# Tuning a minibinder against a dioxygenase β subunit

The starting design was a 63-residue helical minibinder lying across the β subunit of a bacterial aromatic-ring-hydroxylating dioxygenase.

Target: MIKREIAEDFLYMEARLIDQRKFCDWLELFTKDGIYWLPINENSKPKDHLSLIYDDDLRRRERIRRLELSPPSQAPFSSTLHVVSNVEVEAGDDDHDVVLHSVQMVYEIRGGDDRQFELGDARIFAARAEHRLRLHDTNWKIVLKRMVLLNRHIPIPNLTFII

Starting binder: MTALEYAKEVARQRYGDDPEAVELAFDALDEYYEEHEDEDGIKPPIDNAFWYVEDAAEARARQ

Modelled complex:
Amino acid sequence: MIKREIAEDFLYMEARLIDQRKFCDWLELFTKDGIYWLPINENSKPKDHLSLIYDDDLRRRERIRRLELSPPSQAPFSSTLHVVSNVEVEAGDDDHDVVLHSVQMVYEIRGGDDRQFELGDARIFAARAEHRLRLHDTNWKIVLKRMVLLNRHIPIPNLTFII
Amino acid sequence: MTALEYAKEVARQRYGDDPEAVELAFDALDEYYEEHEDEDGIKPPIDNAFWYVEDAAEARARQ
């Protein structure tokens, strides 16, 4: 089981990769069977409940392709800033597995060319995060990234970024 | 609320100022959820449905 400082460093590194749009590096944080999952509510299971996002490797890569390669000409890409807090470490099934819990706040601005688009207001997304990690050689990899939005408005708004 | 009902409400919020865009999105969503059953017991996620809506709209614009 890792110390909280190392768990925090991992989560801060992931947030930095996303916010700097280093998406290929972010994809490499996952195991081949890793899942990026946004359920509708805290107690959801994939087989019993609706998900906003449930990405295996192929869908994660397609999501990144859509974010990087072909934004609509009139839909500027999002700029994000992740704030990671309340980090707790839980032991996994064995000493090669660990579960990280955190609360994340994501500030998102649909940025634009300041000559052609107005700067949008910031949107704020709060989420409870669960990262299930497995040790591969000397590196921790994500087997599950589960984000549950604290959403007071149903349905959940369009997520054109990585949360 | 069903996945289709959820997706349609998202479409209203996304395209609500353009009734033709909303109608197009609803038609694409109806088709998507009719053609995509639960794979391995996992319900089709909302966000993937909107990839289908976008692709269908682009295909129609090219006809």
């Amino acid at each position: 089981m890792i110390k909280r400082e190392i768990a925090e460093d991992f989560l801060y590194m992931e947030a930095r990769l996303i916010d700097q749009r280093k998406f290929c590096d972010w994809l490499e944080l996952f195991t081949k069977d890793g899942i990026y999952w946004l359920p509708i509510n805290e107690n959801s299971k994939p087989k019993d409940h609706l998900s906003l996002i449930y990405d295996d490797d192929l869908r994660r890569r397609e999501r990144i392709r859509r974010l990087e390669l072909s934004p609509p000409s009139q839909a500027p890409f999002s700029s994000t800033l992740h704030v990671v807090s309340n980090v707790e470490v839980e032991a996994g099934d064995d000493d090669h597995d660990v579960v990280l819990h955190s609360v994340q706040m994501v500030y998102e601005i649909r940025g634009g060319d300041d000559r052609q688009f107005e700067l949008g207001d910031a949107r704020i997304f709060a989420a409870r995060a669960e990262h299930r990690l497995r040790l591969h050689d000397t590196n921790w990899k994500i087997v599950l990234k589960r984000m549950v939005l604290l959403n007071r408005h149903i349905p959940i708004p369009n997520l054109t970024f990585i949360i | 609320m069903t996945a289709l009902e959820y997706a349609k409400e998202v479409a209203r919020q996304r395209y609500g100022d353009d009734p033709e865009a909303v109608e197009l999105a609803f038609d694409a969503l109806d088709e998507y959820y009719e053609e995509h059953e639960d794979e391995d017991g996992i319900k089709p996620p909302i966000d993937n449905a909107f990839w289908y809506v976008e692709d269908a709209a682009e295909a129609r614009a090219r006809q």

Every structure here was computed, and each change in binding is a model's judgment of the interface, not a measurement.

The binder's first helix rested on target Leu50 and the loop around Pro155, with binder Tyr6 also reaching target Ile40 and Ile154. Binder residues 42 to 47, running from a loop into the third helix, followed the target from Pro46 to the strand spanning Leu50 to Tyr54. Further along, binder Trp51, Glu54 and Asp55 faced a target helix bearing Arg63 and Arg66. Each mutant was built on and compared with the best design so far, called the reference.

## The target's strand and arginine-rich helix

Against the starting reference, D47G/E54N was predicted to leave a poorer binder. Binder Asp47 had packed against target Ile53 and formed a salt bridge with Arg63, while glycine kept only the backbone hydrogen bond to Leu52. Binder Asn54 gave up the glutamate's salt bridge to target Arg66. Glycine also tends to loosen a helix, but the two mutations could not be judged separately.

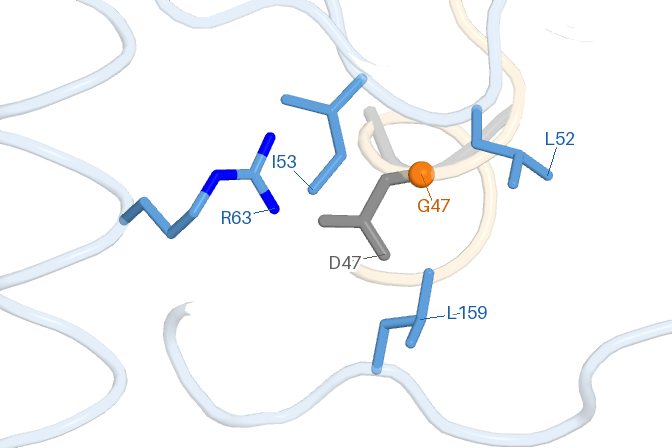
D47G beside target Leu52, Ile53 and Arg63, with the old side chain gray, the new one orange and the target's residues blue. Throughout, dashed lines are the polar contacts of just the one model drawn; the text goes by what most predictions agree on, which may be fewer bonds.

As a result of P45E, predicted affinity fell sharply, and the model could no longer place the binder with confidence. Binder Pro45 had packed against target Ile53 and Tyr54. A flexible, charged glutamate was probably a poor substitute for a compact nonpolar ring that also stiffened the loop.

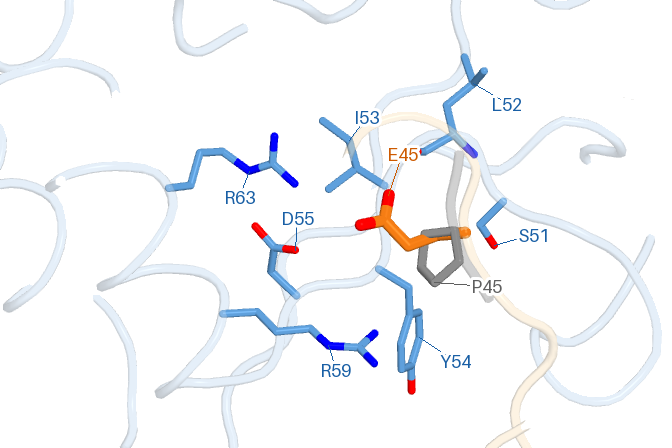
P45E with target Ile53, Tyr54 and neighboring residues.

Honestly, the I42V/D47S mutant looked like an improvement in the prediction. Binder Val42 touched target Pro46 and Tyr54, as isoleucine had. Binder Ser47 kept the backbone pairing with target Leu52, added another hydrogen bond to that backbone, and replaced the Arg63 salt bridge with a hydrogen bond. Binder Tyr6 also gained contact with target Leu52 and the Arg152 backbone. A small hydroxyl may have suited the strand edge, though neither mutation was tested alone. Both were carried forward.

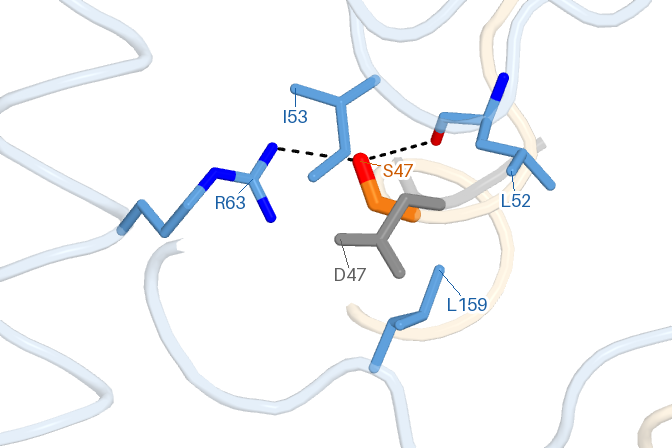
D47S near target Leu52, Ile53 and Arg63.

Against this new reference, I46W/D55Y was predicted to bind far more weakly, with no dependable pose. Binder Ile46 had packed on target Leu50 and Leu52 while pairing its backbone with Ser51, and binder Asp55 had bridged to target Arg66. Tryptophan could have crowded the strand, and tyrosine removed a complementary charge. Either might have been responsible.

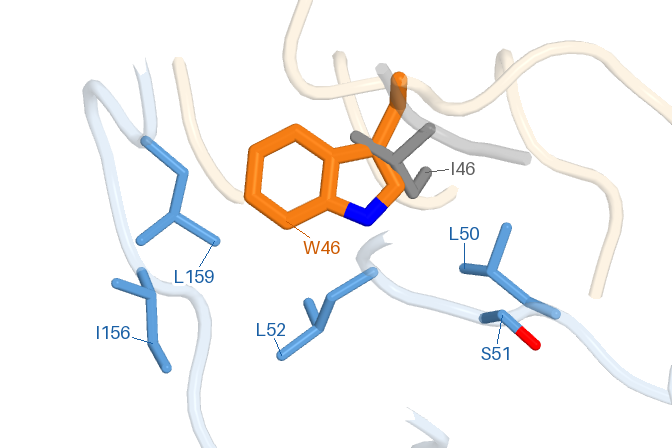
I46W beside target Leu50, Ser51 and Leu52.

With K43Y/I46R, computed affinity dropped steeply, and the binder's placement was again uncertain. Binder Lys43 had run along target Pro46 to His49, and Ile46 had covered the two target leucines. Asking a charged arginine to cover that greasy patch was a plausible cause, although the tyrosine could have contributed.

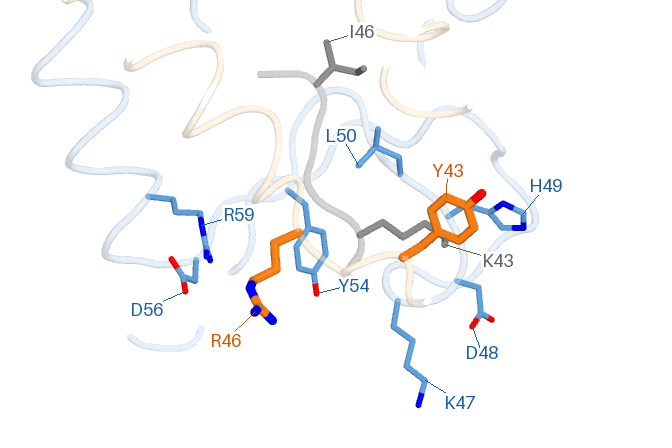
K43Y/I46R with target Lys47, Asp48, His49 and Leu50.

The N48D mutant looked like a step forward in the model. Binder Asn48 had only grazed target Arg59 and Arg63, whereas aspartate packed against Arg59 and formed a salt bridge with it. That pairing apparently outweighed the nearby like charge of target Asp55 and some lost contacts in the binder's loop. Adding charge without adding bulk made sense beside these arginines, and N48D joined the reference.

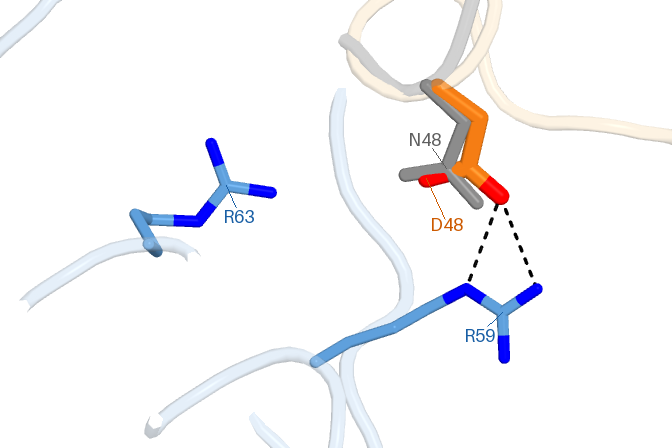
N48D facing target Arg59 and Arg63.

Compared with that design, E54P was predicted to make a much poorer binder. Proline made no steady target contact, so binder Glu54's salt bridge to target Arg66 disappeared, and so did the one from binder Asp55. Binder Asp48 also lost its packing on target Arg59 and picked up Arg63. Proline cannot donate a helical backbone hydrogen bond, so the spreading changes suggested a disturbed third helix.

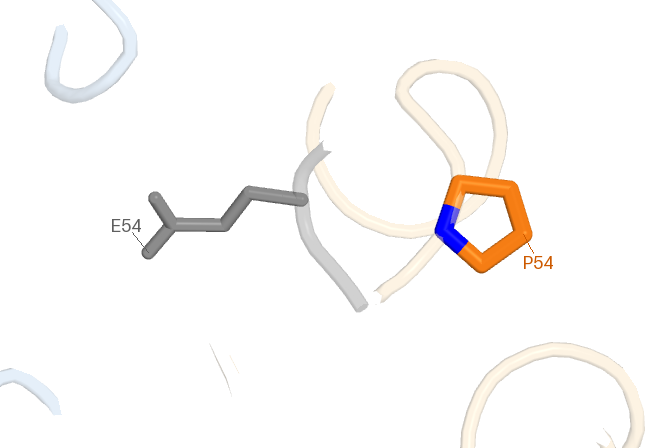
E54P, with the old binder laid onto the new pose and no target residue close enough to be drawn.

As a result of I46P, modelled affinity decreased by a large margin. Proline still packed on target Leu50 and Leu52, but the backbone hydrogen bond to Ser51 was gone, consistent with proline's missing amide hydrogen. Neighboring binder Pro45 also lost its hold on target Ser51, Ile53 and Tyr54. Position 46 seemed to need backbone pairing as well as a nonpolar side chain.

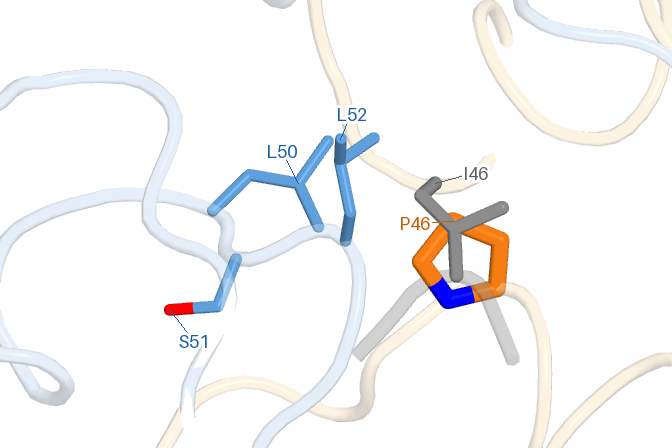
I46P against target Leu50, Ser51 and Leu52.

## The Pro155 loop and the flanking contacts

Honestly, the A3T/V10T mutant looked like a wash in the prediction. Binder Thr3 touched target Leu50 just as alanine had. Binder Val10 had packed on target Pro155 and Pro157, while the more polar threonine only brushed that loop. Close packing there seemed dispensable, and the reference stayed as it was.

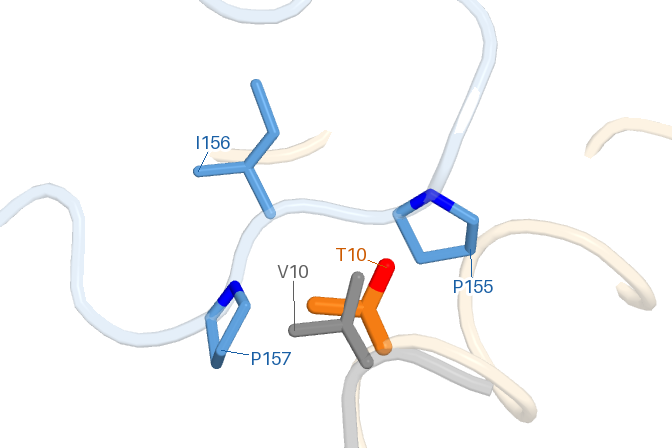
V10T near target Pro155, Ile156 and Pro157.

Against the reference, E9N was predicted to leave binding essentially unchanged. Both glutamate and asparagine at binder position 9 rested on target Pro155. A proline ring offers no charged partner, which may explain why losing the acid mattered so little. The mutation was not kept.

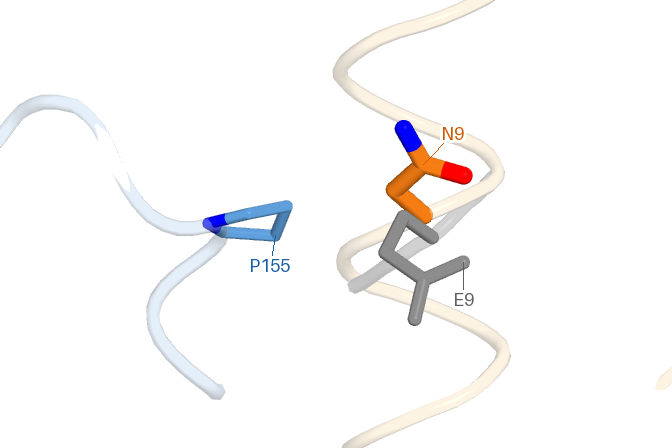
E9N beside target Pro155.

Following K43L/W51Y, predicted affinity decreased greatly. Binder Leu43 kept the lysine's contacts with target Asp48 and His49, and added packing on Lys47 and a backbone hydrogen bond to Pro46. Binder Trp51, however, had spread across target Arg59, Glu62, Arg63 and Arg66, whereas tyrosine packed only on Arg66 and hydrogen-bonded to Arg63. Long charged side chains offer a good surface for a broad indole, so its loss was the likelier culprit, though it was not isolated.

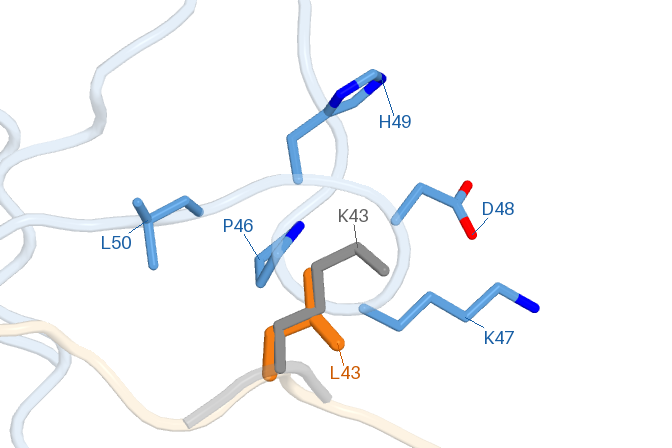
K43L along target Pro46 to Leu50.

The Y6Q/E54L mutant looked like a big step backward to the model, which found no convincing way to dock it. Binder Tyr6 had packed among target Ile40, Leu50, Leu52 and Pro155 and hydrogen-bonded to the Arg152 backbone. Glutamine lacked the ring to fill that nonpolar site, and leucine could not replace binder Glu54's salt bridge to target Arg66. The tyrosine's extensive contacts made its loss the main suspect, but the pair could not settle that.

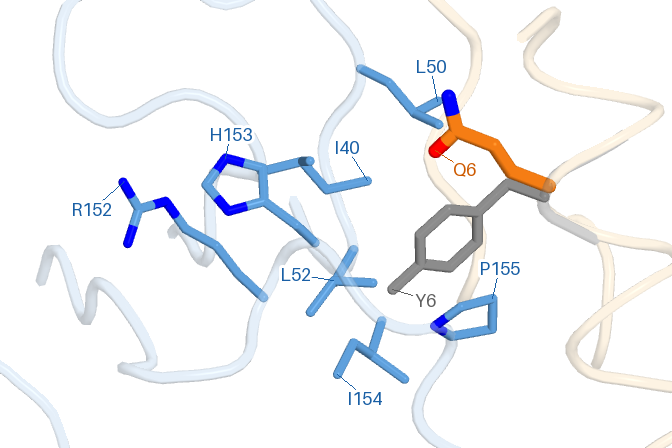
Y6Q, with the mutant laid onto the earlier design's pose, among target Ile40, Leu50, Leu52, Arg152 and Pro155.

Relative to the reference, V10E was expected to bind about equally well. Binder Glu10 kept the valine's contact with target Pro155 but not with Pro157. Together with the threonine result, this suggested an edge position where polar groups could remain in water. Val10 stayed.

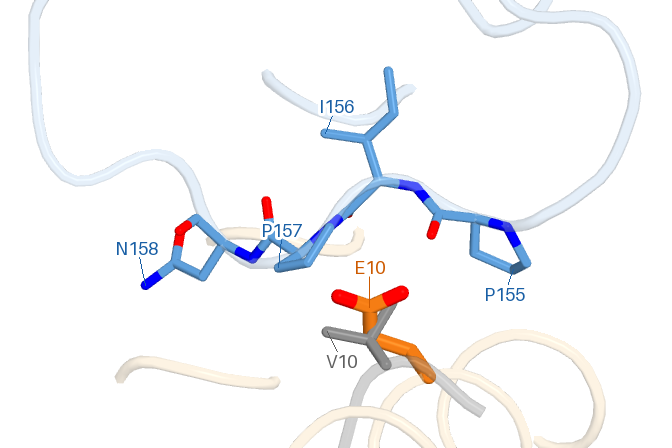
V10E beside target Pro155 through Asn158.

## The Leu52 strand edge and its surroundings

As a result of S47Q, computed affinity fell a long way. Binder Gln47 kept the backbone pairing with target Leu52 and reached out to Asn158 and Leu159, but lost the serine's hydrogen bond to Arg63. Meanwhile, binder Pro45 lost contact with target Ser51, and binder Asp48 and Trp51 stopped packing on target Arg59. The longer side chain apparently gained its contacts by shifting its neighbors out of place.

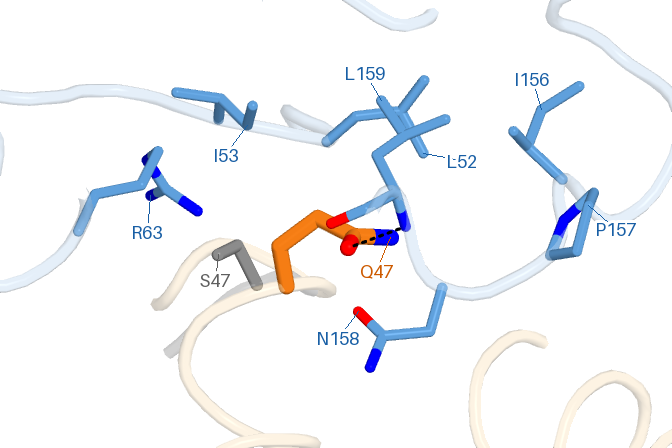
S47Q among target Leu52, Ile53, Arg63, Asn158 and Leu159.

Honestly, the G41N/S47M mutant looked like a step backward in the prediction. Binder position 41 only skimmed the target around Lys47 with either residue. Binder Met47 packed on target Leu52, Ile53 and Leu159 but offered no hydrogen bond to Arg63, and binder Lys43 lost its packing on target Asp48 and His49. This resembled the glutamine result, although the loop glycine had been replaced too.

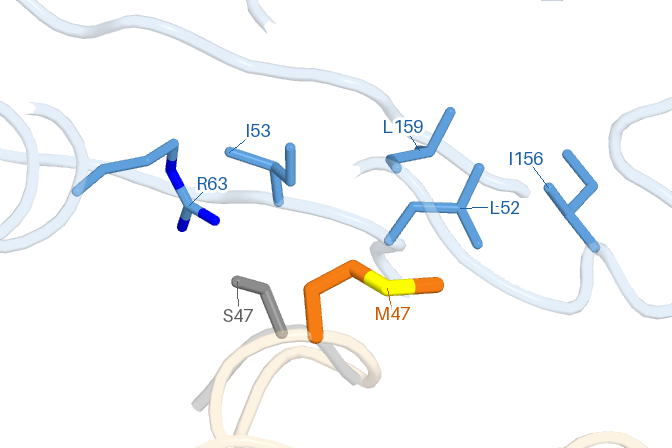
S47M near target Leu52, Ile53, Arg63 and Leu159.

Against the reference, E9A/K43N was predicted to give a better binder. Binder Ala9 still touched target Pro155. Binder Asn43 exchanged the lysine's packing on target Asp48 and His49 for hydrogen bonds to the backbone of Lys47 and His49. A short amide is well suited to exposed backbone, and position 9 had already tolerated a change, so K43N was the more likely source. Alanine also favors helices and could have helped. Both mutations were kept.

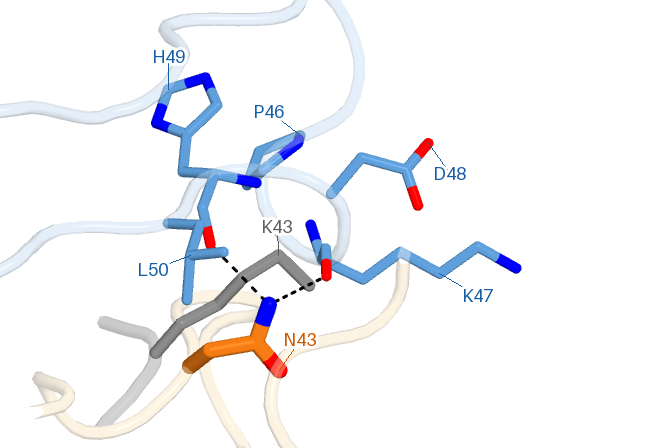
K43N alongside target Lys47, Asp48 and His49.

With E31R/S47F, predicted affinity decreased heavily. Binder position 31, on the second helix, had no steady target contact before or after. Binder Phe47 touched target Leu52, Ile53 and the stretch from Ile156 to Leu159, but lost the hydrogen bond to Arg63. Binder Arg14 also lost its hydrogen bond to target Asn158, and Pro45 its contact with Ser51. Bulk at position 47 again seemed disruptive, though an indirect effect of E31R could not be excluded.

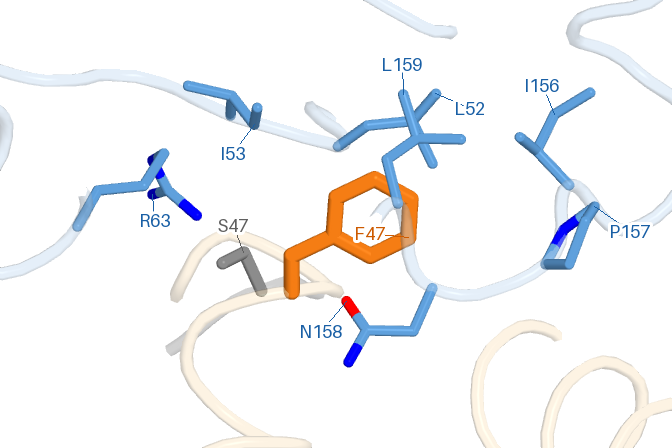
S47F among target Leu52, Ile53, Arg63 and Ile156 to Leu159.

The E54D mutant looked like a wash in the model and was not adopted. The shorter aspartate lost binder Glu54's salt bridge to target Arg66 and made no steady contact, while binder Ile46 lost its packing on target Leu50. That salt bridge therefore seemed expendable. The earlier losses involving position 54 more plausibly came from proline's backbone effects or from the accompanying mutations.

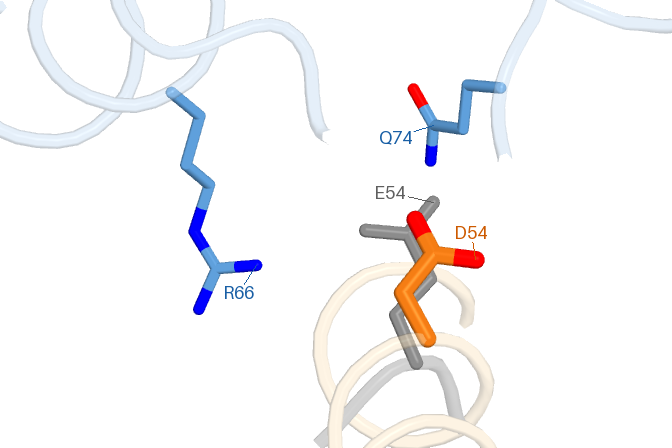
E54D with target Arg66 and Gln74.

## The interface as a whole

The best design carried E9A/I42V/K43N/D47S/N48D. It was predicted to bind far better than the starting design, with a confidently modelled interface.

Final binder: MTALEYAKAVARQRYGDDPEAVELAFDALDEYYEEHEDEDGVNPPISDAFWYVEDAAEARARQ

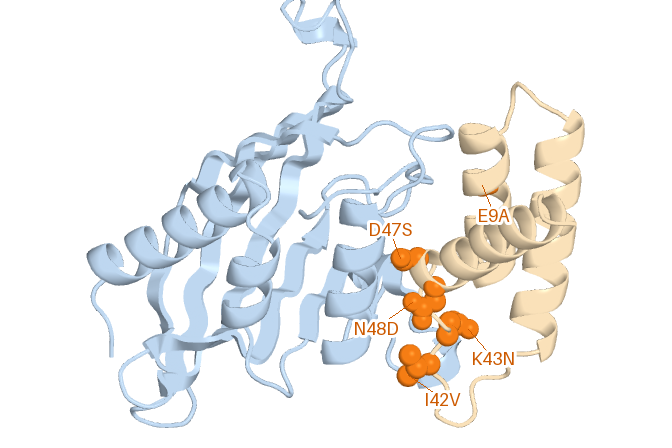
The whole final complex, with the target pale blue, the binder pale orange and the side chains that differ from the start shown as orange spheres.

The predictions favored a binder that followed the target's exposed strand closely. That meant Pro45 against target Ile53 and Tyr54, then Ile46 covering target Leu50 and Leu52 with its backbone free to pair with Ser51. Binder position 47 did best with a small polar serine, pairing with target Leu52 and hydrogen-bonding to Arg63.

Around that segment, they favored aromatic and polar residues matched to each surface. Binder Tyr6 filled the nonpolar site by target Ile40, and Trp51 lay across the arginine-rich helix, though each was only replaced alongside another mutation. An aspartate at binder position 48 facing target Arg59 was the one gain isolated to a single mutation. The best design also kept binder Asp55 against target Arg66 and used Asn43 to engage the backbone of target Lys47 and His49. Binder positions 3, 9 and 10 tolerated the polar replacements tried, and position 54 did not need its salt bridge.

The predictions argued against proline at binder positions 46 and 54, glutamate at 45 and, less directly, tryptophan or arginine at 46. They also disfavored long or bulky side chains at 47, which touched more of the target while the modelled binding got worse.